Student: The target is a DUF58 domain-containing protein from Burkholderiales: MPDRPGALPGEPQLRAFAGVAAQLLAERLPRAPGAQGLTRRAGVGLQHLDHRDYVPGDEVRHIDWRQSARAQRPIMRQFEAESVSDWHLVLDASSSMAALDAAHWQAARCMAAGLAYALLQAGHRVGLVVVGARVLAQCPRGRGQHHYAALARLLASLQPAPRGERTELGACGRHLHGASSVFVLSDFLSDGGVQRDLTALLQQGAALHAVQLRSADETRLALRGELDLLDMETGQRRPAWVDEAALAGAAGERQAQAERLRAFCARSGIAFTDWDTAHAWQRTLLDHLLRARRHL

The starting design is an 87-residue minibinder: MSSLRVDREVPEAYRRIAREVKRIGGALRIRHRGRTYSFVPLDDGEVFALIPDSREPPALNLEEVEVEVFGFPSEESSAEVQAKLRR

This is the structural model for those sequences.
Amino acid sequence: MPDRPGALPGEPQLRAFAGVAAQLLAERLPRAPGAQGLTRRAGVGLQHLDHRDYVPGDEVRHIDWRQSARAQRPIMRQFEAESVSDWHLVLDASSSMAALDAAHWQAARCMAAGLAYALLQAGHRVGLVVVGARVLAQCPRGRGQHHYAALARLLASLQPAPRGERTELGACGRHLHGASSVFVLSDFLSDGGVQRDLTALLQQGAALHAVQLRSADETRLALRGELDLLDMETGQRRPAWVDEAALAGAAGERQAQAERLRAFCARSGIAFTDWDTAHAWQRTLLDHLLRARRHL
Amino acid sequence: MSSLRVDREVPEAYRRIAREVKRIGGALRIRHRGRTYSFVPLDDGEVFALIPDSREPPALNLEEVEVEVFGFPSEESSAEVQAKLRR
């Protein structure tokens, strides 16, 4: 547990996570099919790798003899660390994320904080965008532990979007320009176009990660009888009769939706994890990262 | 580093290490014969283990391991925890 209810993870927990995650984050993670993620600068092809003149002390086995002959002087091949990349985290702040189980909102912020901290410790650049019907907040990509403070302050101050607004994940596209990896945290419950939104994000050229937040226990506290149900996305209230069949049907539909999303992500090269938030964010995130590496 | 894995529960072979993680409230990194094993306390009170991927969990000779406490403030040093594991 964090030191206080509702708080972001404490520094000791973050350091322990980062220490474990280092091996998984030091190497390049899979990119979406067709994405260009091998360049030193996102959005440029491998042909933009620089060569430089040899200087005493350089490893001679790294000399580009073909280029050196053309230039009539020793030219070094430049090698880039493929594990250093630009990450952007996307956090869904829709009201549904806090509606029935405030733990989803807390869990999402904890995972975002943990991932951000670990990525910064590994030398990556990390940005954050918070999305409702539009971009609600953002922190540009930066490096170093001083940058974690900016990300943490943003995460700590966040509030869910007002009721009646639908999440438009595609609205953040311009904020993701130049990212080589994008990590989306959402319950993916907005009406209309989840697959369309994810497709649009894929077209940014980044490796895409998606973690769907769910609670297996959402129906344990189910109410029965005539109820005044509230639609957390639209804010509308309507009378309804709730019984065991209605609850079973709703649970089945949520399961089917999750299975459709998982299949879509698999077809699209999106690294996907279905997260029951009763489980620790550290375990879930490490499992996700390990699986994402195995897709290479 | 080649293959790593995450198990649902800490393998029986490492239960003593997991107990120490819970006792100190801190993460342990163990190095043994060129391999690294990491054990971290989770928010739910369990222990997470990231270990080399193999058919069976490799046996650890606790007399040969190097132990590092990391990520958490601890009243015990890595050497003290190492000595306790060797008893």

How does it sit?

Tutor: All structures and binding outcomes here are computed predictions, not measurements. The binder lays its strands across target helices. Its Ala27, Val40, Leu50 and Phe70 cover the target's Ala16 to Val20 stretch, while its Leu42, Asp43 and Phe48 meet the region from Ala280 to Leu286. Each variant is compared with the parent sequence, the best design so far.

Student: Would V40L with G71N make binding worse or better?

Tutor: Far better, in the prediction, so this becomes the parent sequence. On the third strand, Val40 rested against target Val20; the longer leucine also reaches Ala16, Phe17 and Gln282, plausibly filling a hydrophobic gap. Loop residue 71 loses its backbone hydrogen bond to target Arg15, while binder Met1 and Ser3 gain bonds to target Arg294 and Asp287. Neither swap can take sole credit.

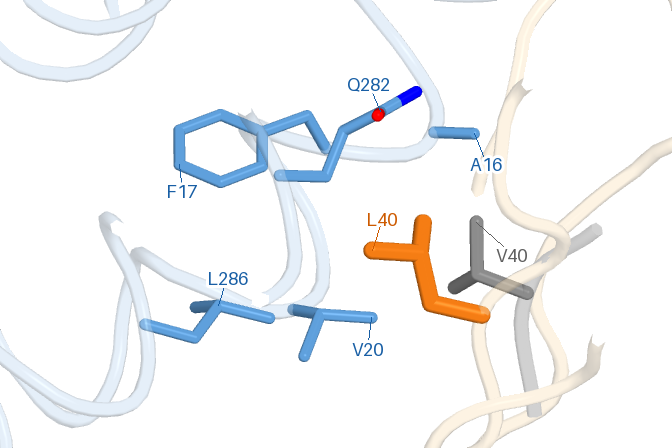
V40L, old side chain gray and new orange, with target Ala16, Phe17, Val20 and Gln282 in blue. These views use one predicted model apiece and draw its polar contacts as dashes; the description keeps to bonds found in a majority of the models.

Student: I only have budget for improvements. Does S2E, A27W, L50V and F70H qualify?

Tutor: It doesn't; predicted binding falls sharply. Among these strand positions, Trp27 spreads beyond target Ala16 to Gly19 and Val20, but Val50 loses target Leu24 and His70 leaves Gly19. Residue 2 stays peripheral. Tryptophan may be too bulky for so close an approach.

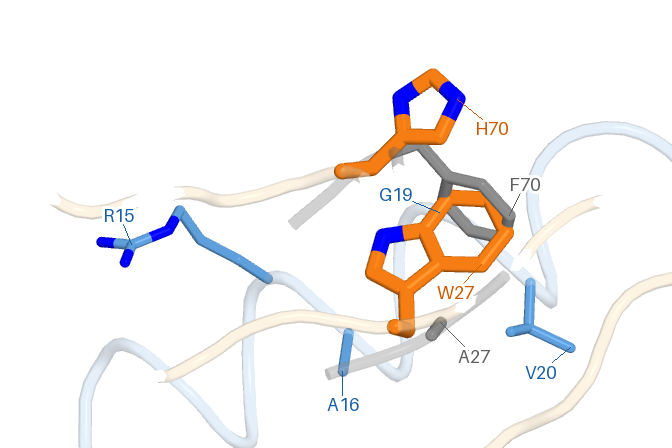
A27W and F70H beside target Ala16, Gly19 and Val20.

Student: Does the S3Y, F48A, N71L variant enhance binding?

Tutor: No, modelled binding is much reduced, with no reliable placement. Ser3 bonded to target Asp287, Phe48 lay against target Arg283, Leu286 and Asp287, and Asn71 only grazed the target. Alanine probably leaves a hollow over the fourth strand.

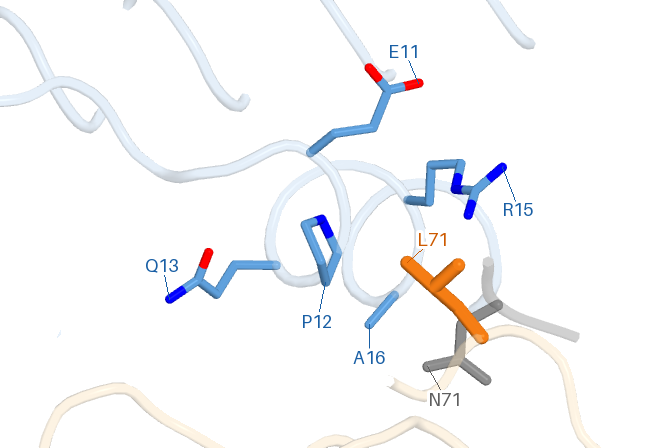
N71L near target Pro12, Gln13 and Arg15.

Student: After M1Y, A27T, D44V and F48E, does binding go down?

Tutor: Yes, a steep drop is predicted, and the pose is uncertain. Met1, Ala27 and, faintly, Asp44 all touched the target. One suspect is Glu48, which would replace a buried-looking ring with negative charge near target Asp287.

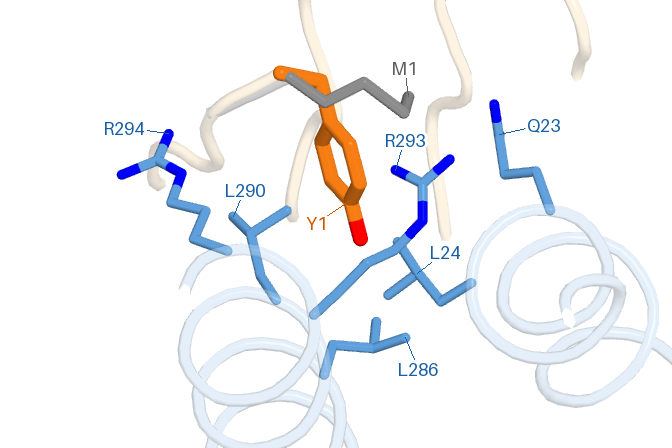
M1Y overlaid on the parent's pose, near target Gln23, Leu24 and Arg294.

Student: What happens if we go with F39Q and L50S?

Tutor: Binding is expected to get much weaker, and no clear pose emerges. Phe39 only brushed target Val20, whereas Leu50 covered Val20 and Leu24. A small polar serine would probably serve that greasy patch poorly.

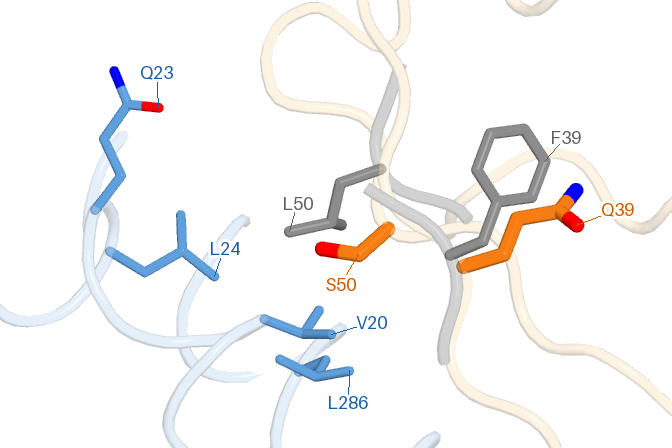
L50S and F39Q with target Val20, Gln23 and Leu24.

Student: Should L42Y with F70W be avoided?

Tutor: Yes, computed binding drops heavily, leaving the placement in doubt. Leu42 fitted against target Ala280, Gln282 and Arg283, and Phe70 against target Gly19. Both swaps add bulk, which may hold the sheet away from the helices.

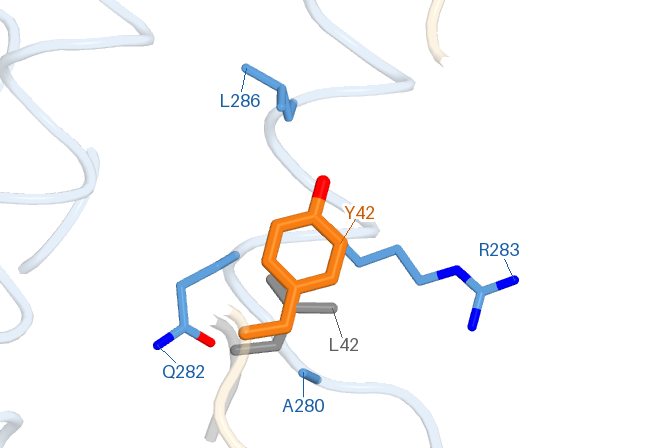
L42Y beside target Ala280, Gln282 and Arg283.

Student: Hypothetically, would S3R, R29H and D53N be worse or better?

Tutor: Far worse, by prediction, without a dependable pose. Arg29 had little contact, but Ser3 bonded to target Asp287, and loop residue Asp53 formed a salt bridge with target Arg294. Asparagine lacks that charge, and arginine may be too long to replace serine.

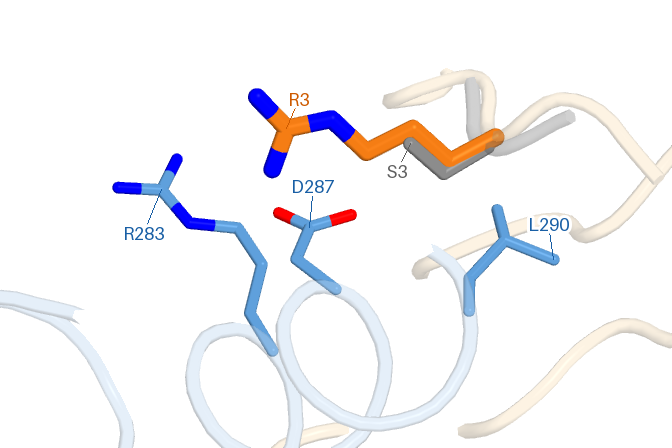
S3R overlaid on the parent's pose, near target Arg283, Asp287 and Leu290.

Student: Does S2E, R5E and F72V earn a place in my budget?

Tutor: No, predicted binding goes far down. Glu2 and Val72 lack steady contacts, where Ser2 skimmed the target and Phe72 leaned on its Arg15. Glu5 removes a positive charge near target Arg283, which looks helpful, so the contacts don't readily explain this loss.

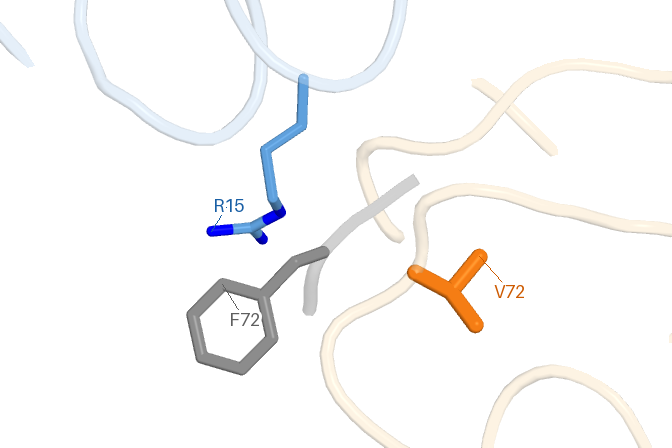
F72V near target Arg15.

Student: Does M1Y with D53L enhance binding?

Tutor: No, modelled binding is about unaltered, and the parent sequence stays. Tyr1 adds a hydrogen bond to target Gln23, while Leu53 gives up the salt bridge to target Arg294. The effects may cancel.

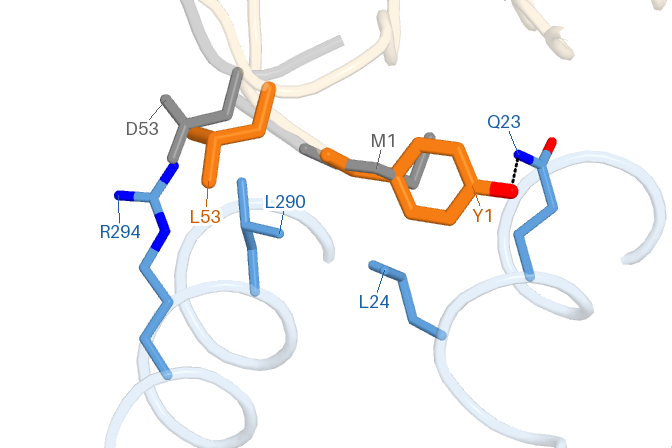
M1Y and D53L with target Gln23 and Arg294.

Student: After M1I, R29Y and F48Y, is binding going down?

Tutor: No, it is predicted to go up, and all three carry forward. Tyr48 keeps phenylalanine's packing and adds a hydrogen bond to target Asp287. On the second strand, Tyr29 bonds to target Gln23 and the Gly19 backbone, where arginine hardly touched. Residue 1 shifts from target Gln23 to Leu290. Tyrosine's ring and hydroxyl seem suited to these partly polar surfaces, though no swap is isolated.

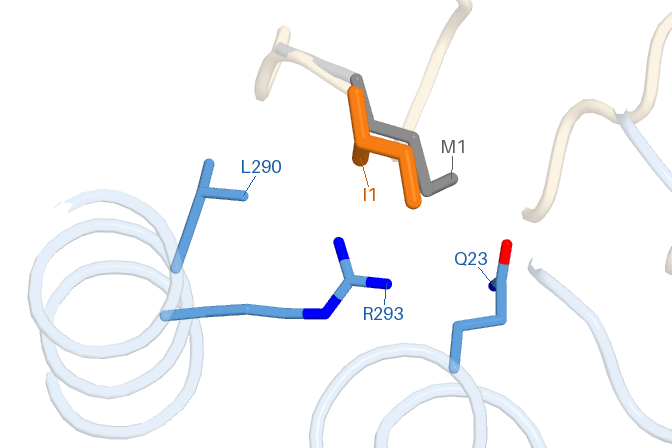
M1I near target Gln23, Leu290 and Arg293, with the old binder overlaid on the new pose.

Student: What happens with S2Y, D43N, Y48I and E68M?

Tutor: Expected binding weakens greatly, and the pose is unresolved. Ser2 bonded to target Arg294, and loop residue Asp43 to target Gln13, Trp281 and Gln282; Glu68 had no stable partner. Disturbing those bonds or removing the Tyr48 ring could be responsible.

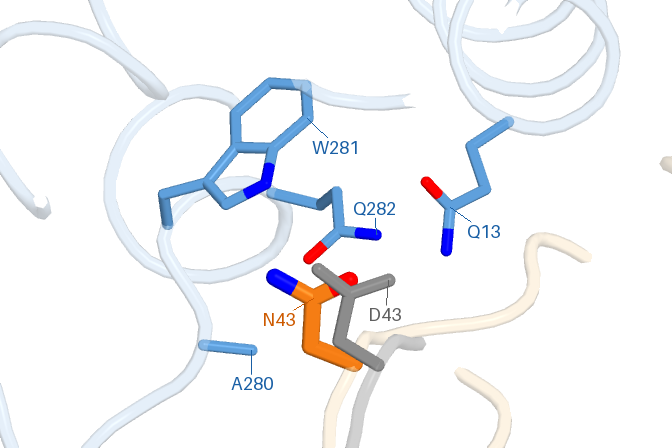
D43N overlaid on the parent's pose, with target Gln13, Trp281 and Gln282.

Student: Should I avoid D44I with Y48L?

Tutor: Yes, predicted binding plunges, with no trustworthy placement. Asp44 scarcely met target Ala280, so the likelier cause is that leucine cannot replace Tyr48's flat ring and hydroxyl. An effect on the loop at 44 remains possible.

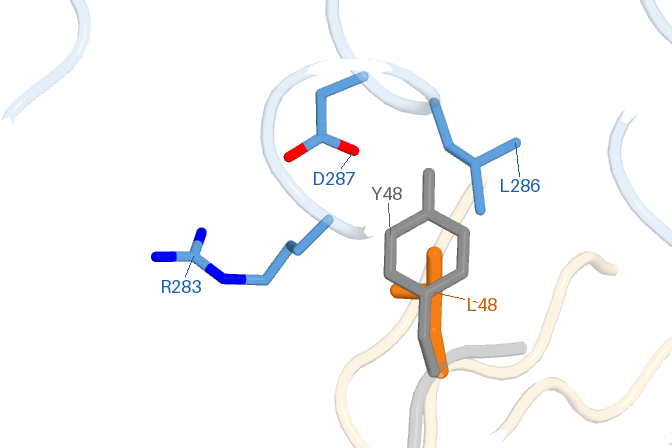
Y48L overlaid on the parent's pose, against target Arg283, Leu286 and Asp287.

Student: Would I1M, F70L, N71G and F72N make binding worse or better?

Tutor: Better, as modelled, giving a new parent sequence. Met1 lies against target Gln23 and Leu24 instead of Leu290, and Leu70 keeps the contact with target Gly19. Gly71 remains marginal, and Asn72 loses target Arg15. Methionine's reach or glycine's flexibility might help, but the contacts don't settle it.

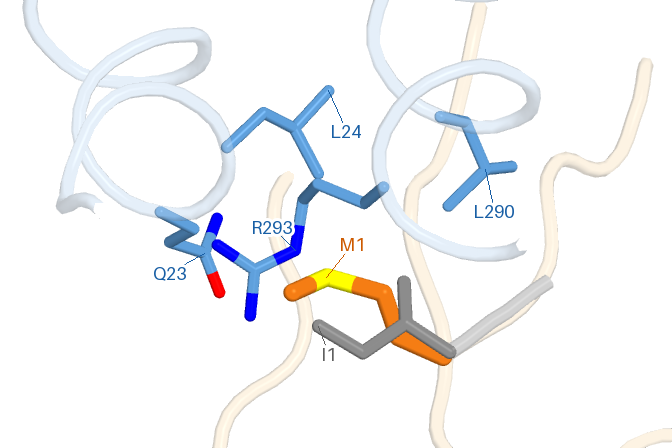
I1M among target Gln23, Leu24 and Leu290.

Student: Does F39Y, L42E, D43T and D44G qualify as an improvement?

Tutor: It doesn't; computed binding falls a long way, and no pose is convincing. Binder positions 39 and 44 were marginal. More likely, charge at 42 spoils leucine's packing, or threonine cannot reproduce Asp43's bonds to target Trp281 and Gln282.

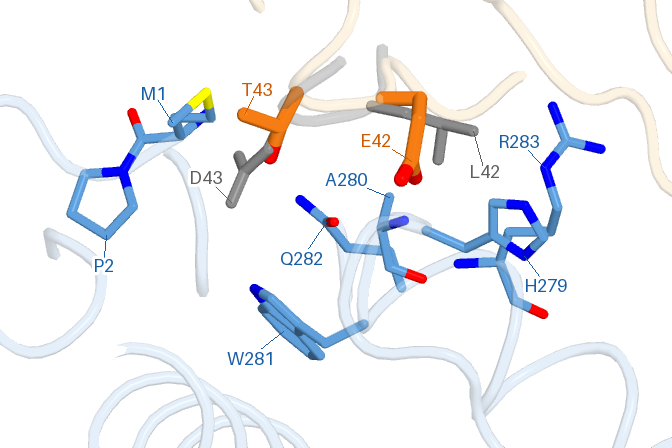
D43T and L42E overlaid on the parent's pose, by target Ala280 through Arg283.

Student: Does A27T with Y48H enhance binding?

Tutor: No, it greatly reduces predicted binding. Thr27 adds a bond to the target's Ala16 backbone, but His48 retains only target Arg283, losing Leu286 and Asp287. The smaller ring apparently cannot span that patch, though threonine may also contribute.

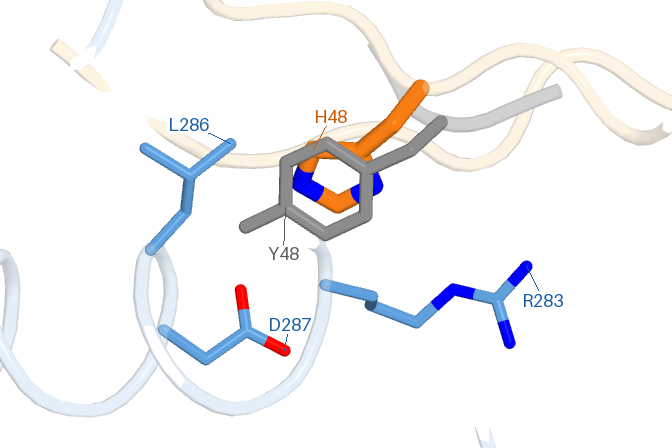
Y48H with target Arg283, Leu286 and Asp287.

Student: After Y29H, L42M and D43Y, does binding go down?

Tutor: Yes, sharply, in the prediction. His29 keeps the bond to target Gly19 but loses Gln23, and Met42 loses target Gln282. Tyr43 merely grazes target Trp281 and Gln282, where aspartate made hydrogen bonds. Any of these losses could matter.

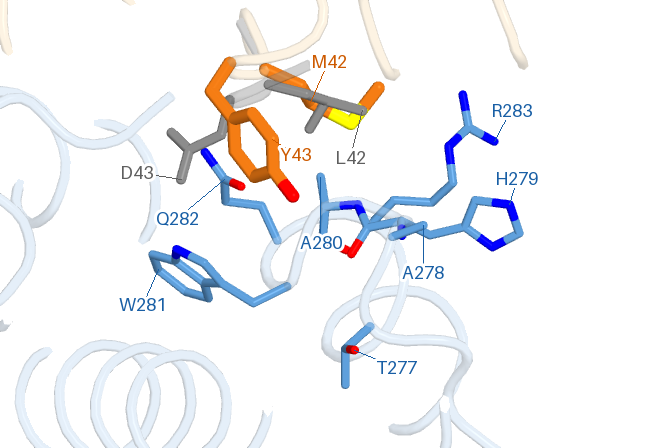
D43Y and L42M beside target Ala280 through Arg283.

Student: Which design ranks best overall?

Tutor: The parent sequence produced by I1M, F70L, N71G and F72N, predicted to bind far better than the start. Its net swaps are R29Y, V40L, F48Y, F70L and F72N: MSSLRVDREVPEAYRRIAREVKRIGGALYIRHRGRTYSFLPLDDGEVYALIPDSREPPALNLEEVEVEVLGNPSEESSAEVQAKLRR

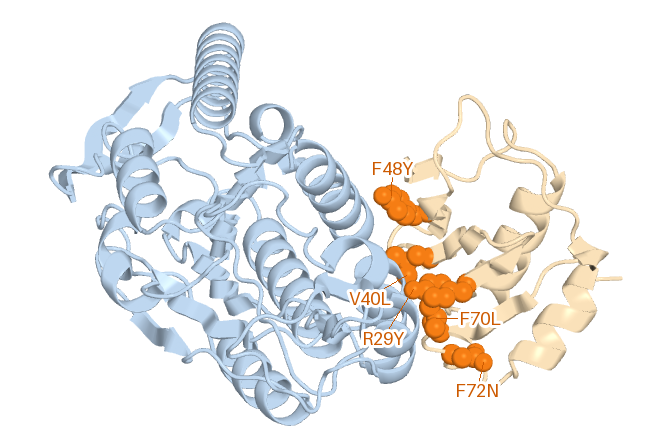
The final complex, target pale blue and binder pale orange, with side chains that differ from the start as orange spheres.

Student: So what does this target want from a binder?

Tutor: The predictions favor a hydrophobic sheet face: Leu40 against target Ala16, Phe17 and Val20, Leu50 against target Val20 and Leu24, and Leu42 beside target Ala280, Gln282 and Arg283. They favor tyrosines that both pack and hydrogen-bond, at binder positions 48 and 29. Around these sit polar anchors: Asp43 for target Trp281 and Gln282, and Ser3 for target Asp287.

Because the swaps came in groups, single-position lessons are inferences. Still, every variant without phenylalanine or tyrosine at binder position 48 fares far worse. The predictions also disfavor variants that shrink the binder's Leu50, enlarge its Ala27, or replace its Ser3, Leu42 or Asp43.